The starting design is a nanobody that sits against a largely helical face of its target, a bacterial pilus assembly protein.

Target sequence: MQKTIIDSGPLIALFDGSDKYHNKVLNFIKSYKGKLITSWPVITEVSHMLDFNLQVQIDFLKWCEMGGIEVYNITQDEISNIRIMMEKYIDIPMDLANGTLMYIANKEKIKNIVSIDSDFDIYITLKKQSLNNLLKKT

Starting nanobody: QVQLQESGGGLVQPGGSLRLSCAASGSISNVLGMGWYRQPPGKQREWVATIVMRTATSYADSVKGRFAISRDNAKNTVYLQMNDLKPEDTAVYYCNAFKIGSESWGQGTQVTVSS

Predicted structure:
Amino acid sequence: MQKTIIDSGPLIALFDGSDKYHNKVLNFIKSYKGKLITSWPVITEVSHMLDFNLQVQIDFLKWCEMGGIEVYNITQDEISNIRIMMEKYIDIPMDLANGTLMYIANKEKIKNIVSIDSDFDIYITLKKQSLNNLLKKT
Amino acid sequence: QVQLQESGGGLVQPGGSLRLSCAASGSISNVLGMGWYRQPPGKQREWVATIVMRTATSYADSVKGRFAISRDNAKNTVYLQMNDLKPEDTAVYYCNAFKIGSESWGQGTQVTVSS
């Protein structure tokens, strides 16, 4: 089963009908065959950005609960790996959410991402490759 | 597999209202959203409205302010309230449900707006 990490931008767009990318992300979701994986820092960021409507925030969490996306479990002993990566990219920069996604991609050997953010064109996996952004291909 | 059954179509005069319903059954536990499309006579199917979960709605420009989509998760039913109907709203209306990697469609219900 294919695994793809998903960033905050697409998730915000999916749950905000007025978002410029709403329909593009919907079309991607309808056709994507596999698992979408994210991290708790991404979940927090999305919830914050959806604070214009409490019911939308709750709906997003309910969809996560229903298994719409998999929330990857990151433990305390994994923080050093993320911190070191953020130090490497201090001049871009890499925020915590992006750092957790790159960490997951490396650990799980995931090659694909869904993101609106062009910073993932810059970040390199341990295999010396940038992630393939599936949203750009649409 | 998600099965969809539309109802509530009919004949109505311009300016009138109709409420379409679409009941979902089958493998519905992870349905992300539902929506309505329509196919006017002699034209291609066109998007009308979408609801993600219960609250994230979007509408085609031609129906904004006149149509309202809502969803009752307890009954697994989506509704389309259609107000101020116009002859150009005449179409077969199709219910749609989607989740990651799939879409399902209903059989359609006819709406005719005629003076």

All structures and binding outcomes here are computed predictions, not assay results. Numbering is sequential along each chain rather than by an antibody scheme.

The binder's CDR2 loop covers target Phe15 and hydrogen-bonds to target Asp59, while Leu32 of CDR1 rests on target Leu14 and Trp63. CDR3 meets target Lys30 through packing, backbone hydrogen bonds and a salt bridge. Each variant mutates the best binder so far, called the parent sequence.

## Variant 1

Do glutamate in place of Arg54 and methionine in place of Gly101 affect binding?

They seem to: predicted binding weakens, so the parent sequence stays. The nanobody repositions, trading Gly101's backbone bonds around target Lys30 for Met101 contacts near target Asp59. Glu54 leaves that aspartate, possibly through charge repulsion.

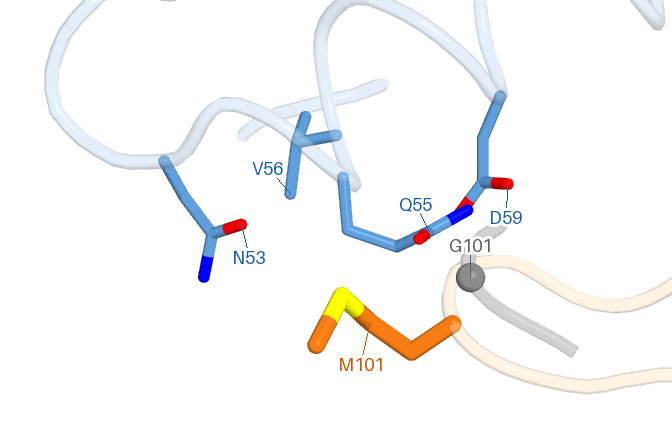
Methionine in place of Gly101 near target Gln55 and Asp59, with the old binder overlaid on the new pose (old side chain gray, new orange, target blue). Here and below, any dashes link polar atoms that lie close in one sampled model; the text follows the consensus of the predictions, so the two can differ.

## Variant 2

With glycine in place of Ser58 and leucine in place of Ile100, is the binder stronger or weaker?

Stronger, by prediction, and this becomes the parent sequence. Residue 100 moves from target Trp63 and Gly68 to Ile29, Tyr32 and Leu36, plausible hydrophobic partners for leucine. Gly58 gives up a hydrogen bond to target His22, but binder Trp47 now lies against that ring, and binder Asn96 bonds to target Lys30. Either mutation could be responsible.

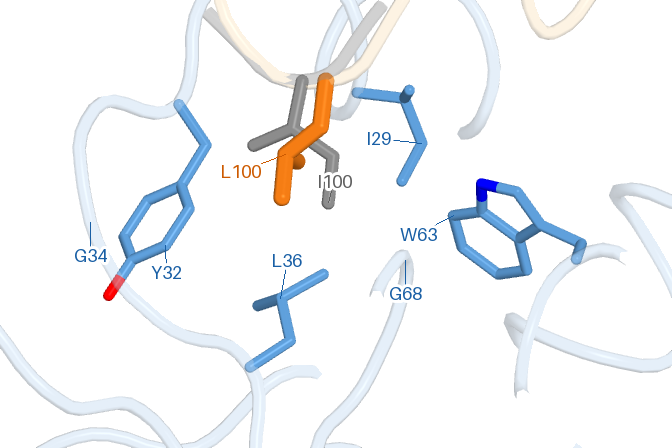
Leucine in place of Ile100, with target Ile29, Tyr32, Leu36 and Trp63.

## Variant 3

Does putting methionine in place of Leu32, serine in place of Thr50 and valine in place of Ala56 help or hurt?

It hurts predicted binding badly. The binder docks differently, and these positions lose their hold on target Leu14, Leu26 and Phe15. The contacts do not explain why such modest mutations move it.

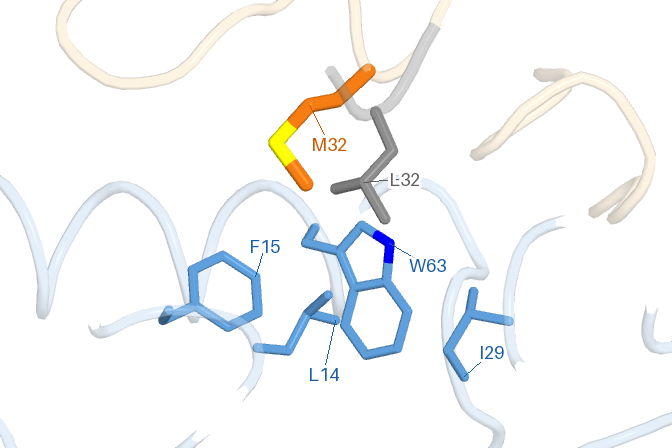
Methionine in place of Leu32, with target Leu14, Phe15 and Trp63.

## Variant 4

What do phenylalanine in place of Val52, asparagine in place of Arg54 and tyrosine in place of Glu103 do to the interaction?

They greatly loosen it in the model. The pose changes, and the salt bridges to target Asp59 and Lys30 vanish. Phe52 lands by target Trp63, perhaps too bulky for valine's spot on target Phe15.

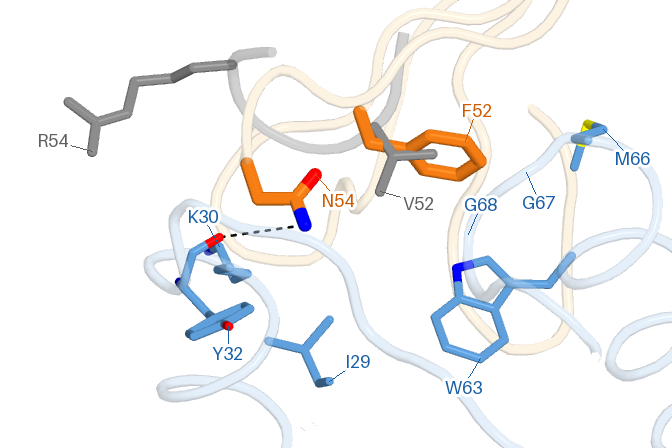
Phenylalanine in place of Val52 and asparagine in place of Arg54 near target Trp63 and Tyr32, with the old binder overlaid on the new pose.

## Variant 5

Would lysine in place of Arg54, serine in place of Phe98 and phenylalanine in place of Gly101 strengthen, weaken or preserve binding?

Weaken it sharply, by this estimate. No reliable pose emerges, so removing Phe98's ring from target Leu26 and Lys30 is only a possible cause.

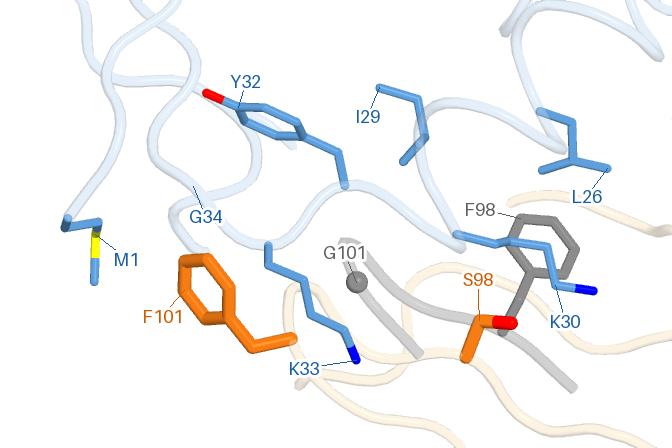
Phenylalanine in place of Gly101 and serine in place of Phe98, with target Leu26, Lys30 and Lys33.

## Variant 6

Is binding affected by aspartate in place of Ser29, methionine in place of Leu32 and valine in place of Ala56?

Apparently so: predicted binding improves, and all three join the parent sequence. Flexible Met32 adds target Phe15 to leucine's contacts, binder Val56 keeps alanine's hydrophobic partners, and Asp29 only grazes target Met66. Binder Arg54 loses its salt bridge. Met32 and Val56 also appear in variant 3, so their effect seems to depend on accompanying mutations.

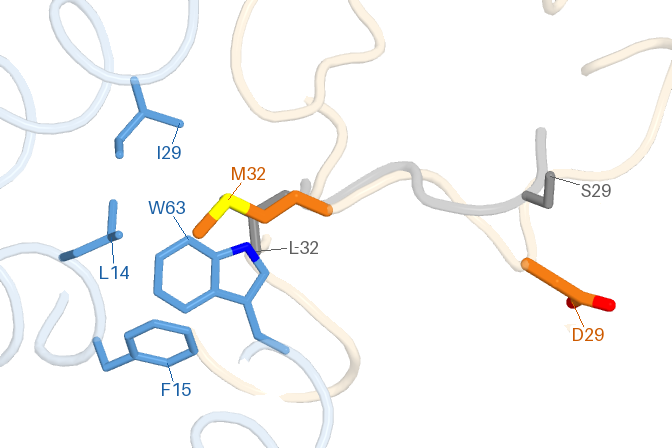
Methionine in place of Leu32 and aspartate in place of Ser29, with target Leu14, Phe15 and Trp63.

## Variant 7

Would serine in place of Thr50 and asparagine in place of Glu103 make a stronger or weaker binder?

Neither; the prediction is comparable, and the parent sequence stays. Ser50 exchanges contact with target Leu26 for a hydrogen bond to His22. Asn103 remains against target Lys30 without the salt bridge. Gains and losses may cancel.

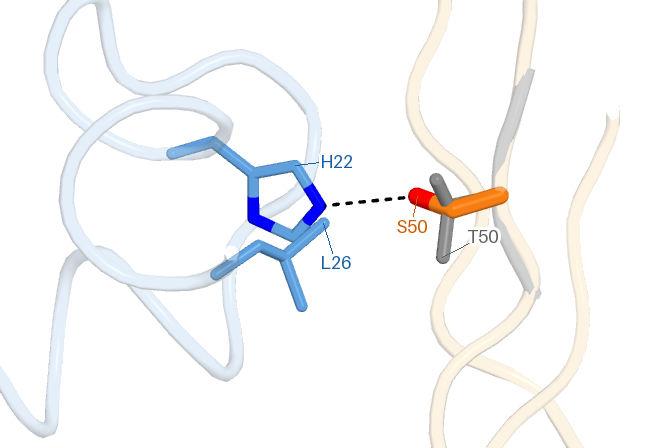
Serine in place of Thr50, with target His22 and Leu26.

## Variant 8

Do phenylalanine in place of Asn30, lysine in place of Thr55 and tyrosine in place of Asn96 help or hurt?

They hurt severely in the prediction, leaving the binder's placement uncertain. Thr55 and Asn96 hydrogen-bond to target Asp59 and Lys30 respectively, and larger replacements may not fit there.

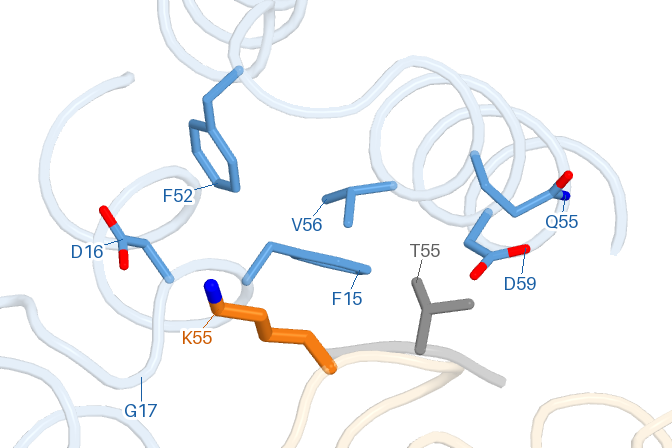
Lysine in place of Thr55, with target Gln55 and Asp59.

## Variant 9

What happens to the interaction with serine in place of Thr50, glycine in place of Ser102 and asparagine in place of Glu103?

Nothing notable; the modelled interaction holds, and the parent sequence is unchanged. Gly102, the only addition to variant 7, keeps the backbone bond to target Lys30, which needs no side chain.

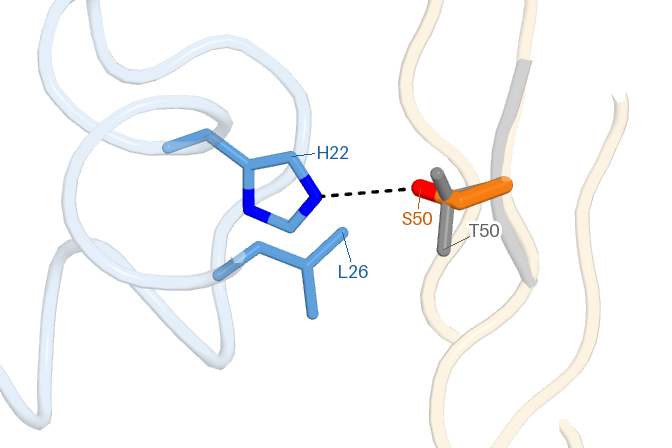
Serine in place of Thr50, shown with target His22 and Leu26.

## Variant 10

Do lysine in place of Arg54, serine in place of Gly101 and lysine in place of Glu103 alter binding?

They seem to: predicted binding weakens greatly. Lys54 retains the backbone bond to target Asp59, but Ser101 loses those to target Ile29 and Lys33. Lys103 puts a positive charge beside target Lys30, probably turning attraction into repulsion.

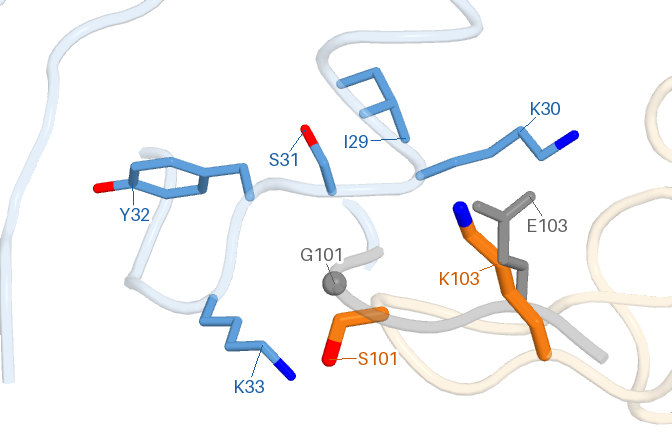
Serine in place of Gly101 and lysine in place of Glu103, with target Ile29, Lys30 and Lys33.

## Variant 11

Is the binder stronger or weaker with isoleucine in place of Met32, glutamate in place of Asn96 and tyrosine in place of Gly101?

Much weaker, as computed, despite a salt bridge from Glu96 to target Lys30. Binder residues 32, 52 and 53 all leave target Phe15, and Tyr101 loses the backbone bond to target Ile29. These losses probably outweigh the new charge pair.

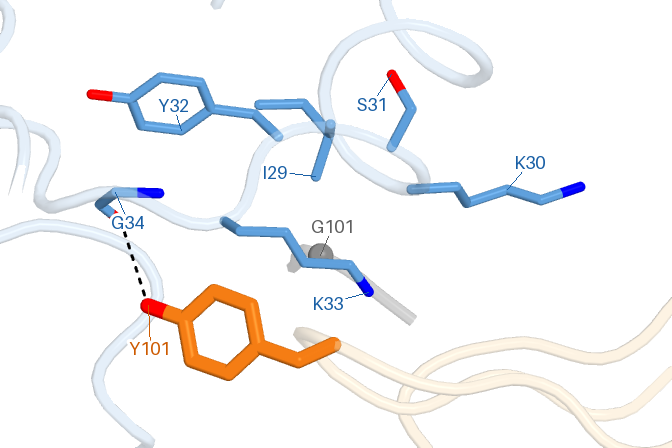
Tyrosine in place of Gly101, with target Ile29, Lys33 and Gly34.

## Variant 12

Does it help or hurt to have leucine in place of Met32, tryptophan in place of Phe98 and isoleucine in place of Leu100?

It hurts predicted binding greatly. The two reversions cost residue 32 its contact with target Leu14 and Phe15, and residue 100 its hydrophobic patch around target Leu36. Trp98 reaches target Ile29, but its own effect cannot be separated.

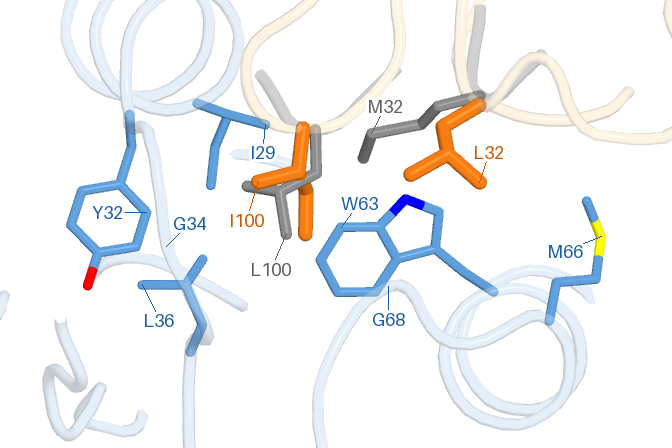
Isoleucine in place of Leu100 and leucine in place of Met32, with target Leu36, Trp63 and Gly68.

## Variant 13

How does the interaction respond to phenylalanine in place of Leu100 and threonine in place of Ser102?

It loosens markedly in the model. Phe100 shifts to target Trp63 and Met66, perhaps too large for leucine's site. Thr102 and binder Gly101 lose their backbone bonds to target Lys30 and Ile29, suggesting a displaced loop.

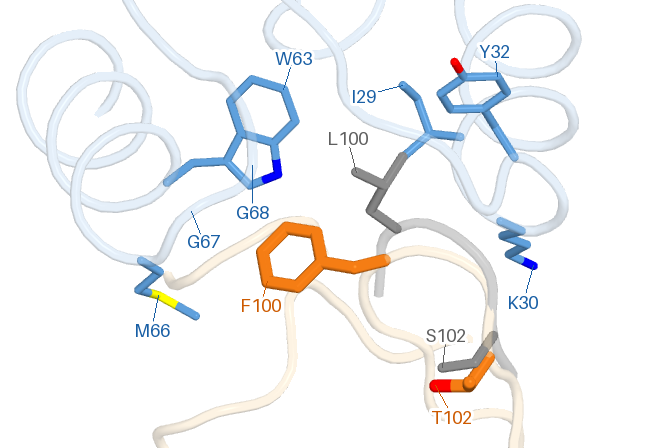
Phenylalanine in place of Leu100 and threonine in place of Ser102, with target Lys30, Trp63 and Met66.

## Variant 14

Is binding strengthened, weakened or preserved by alanine in place of Thr55, serine in place of Val56 and glutamine in place of Leu100?

Greatly weakened, by this estimate. Ala55 lacks the hydroxyl that bonds to target Asp59. Ser56 and Gln100 abandon their hydrophobic partners to bond with target backbone, apparently a poor exchange.

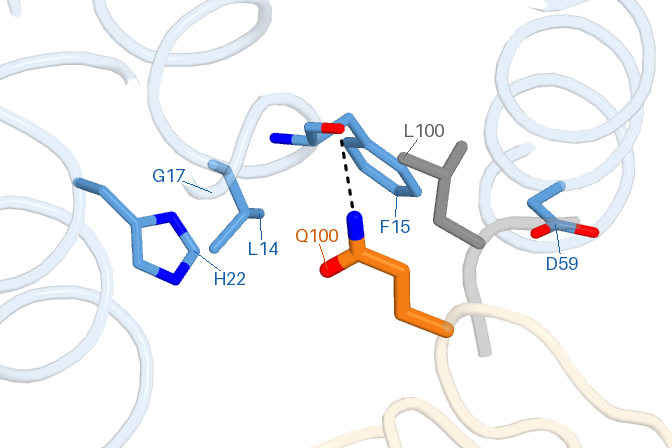
Glutamine in place of Leu100 near target Phe15, with the old binder overlaid on the new pose.

## Variant 15

Does binding change with glutamine in place of Thr50, tyrosine in place of Leu100 and phenylalanine in place of Ser102?

It seems to: predicted binding falls steeply, although Gln50 hydrogen-bonds to target His22 and Tyr100 to target Gly34 and Leu36. Lost packing may matter more, as binder Met32 leaves target Phe15 and binder Trp47 leaves target His22.

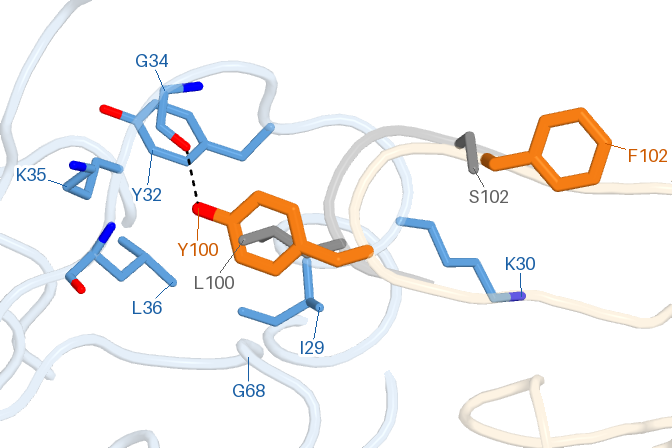
Tyrosine in place of Leu100 and phenylalanine in place of Ser102, with target Lys30, Gly34 and Leu36.

## Variant 16

Do alanine in place of Gly33, serine in place of Thr50 and asparagine in place of Glu103 give a stronger or weaker binder?

Stronger, by prediction, and all three are kept. Ser50 and Asn103 behave as in the neutral variant 7, which points to Ala33. It merely brushes target Leu26, so it may act by steadying its surroundings. Binder Val52 gains target Leu26 and binder Tyr37 bonds to target Asn27, while binder Met32 trades target Leu14 and Phe15 for Met66.

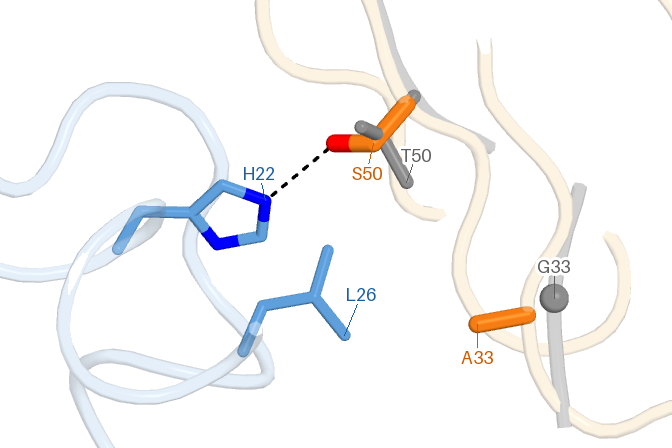
Serine in place of Thr50 and alanine in place of Gly33, with target His22 and Leu26.

## What the predictions favor

The best design combines variants 2, 6 and 16, and is predicted to bind far better than the start, with a confidently modelled interface.

Final sequence: QVQLQESGGGLVQPGGSLRLSCAASGSIDNVMAMGWYRQPPGKQREWVASIVMRTVTGYADSVKGRFAISRDNAKNTVYLQMNDLKPEDTAVYYCNAFKLGSNSWGQGTQVTVSS

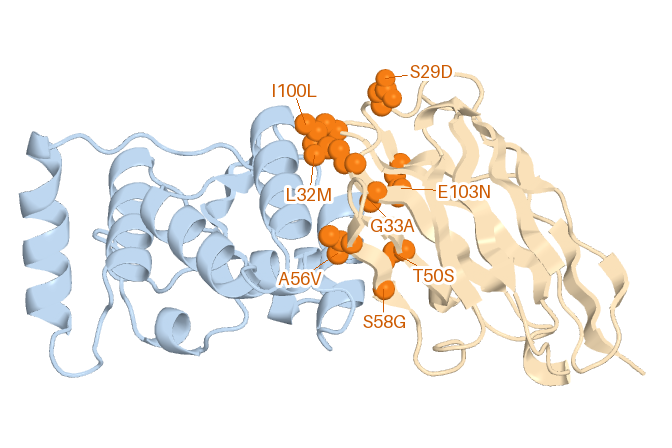
The final complex, with the target pale blue, the binder pale orange and side chains that differ from the start as orange spheres.

The predictions favor a hydrophobic center, with binder Met32, Val52, Met53, Val56 and Phe98 covering the patch around target Phe15 and Trp63. Hydrogen-bonding side chains surround it: binder Thr55 meets target Asp59, binder Ser50 meets target His22, and binder Tyr37 and Asn96 meet target Lys30. Salt bridges from binder positions 54 and 103 appear dispensable.

Elsewhere in the binder, they favor alanine at 33, leucine at 100 and glycine at 101, although Leu100 ends up against target Gly67 and Gly101 makes no steady final contact. They disfavor aromatic or polar residues at 100, any side chain tried at 101, and positive charge beside target Lys30. These cautions are inferences, since each comes from variants carrying several mutations.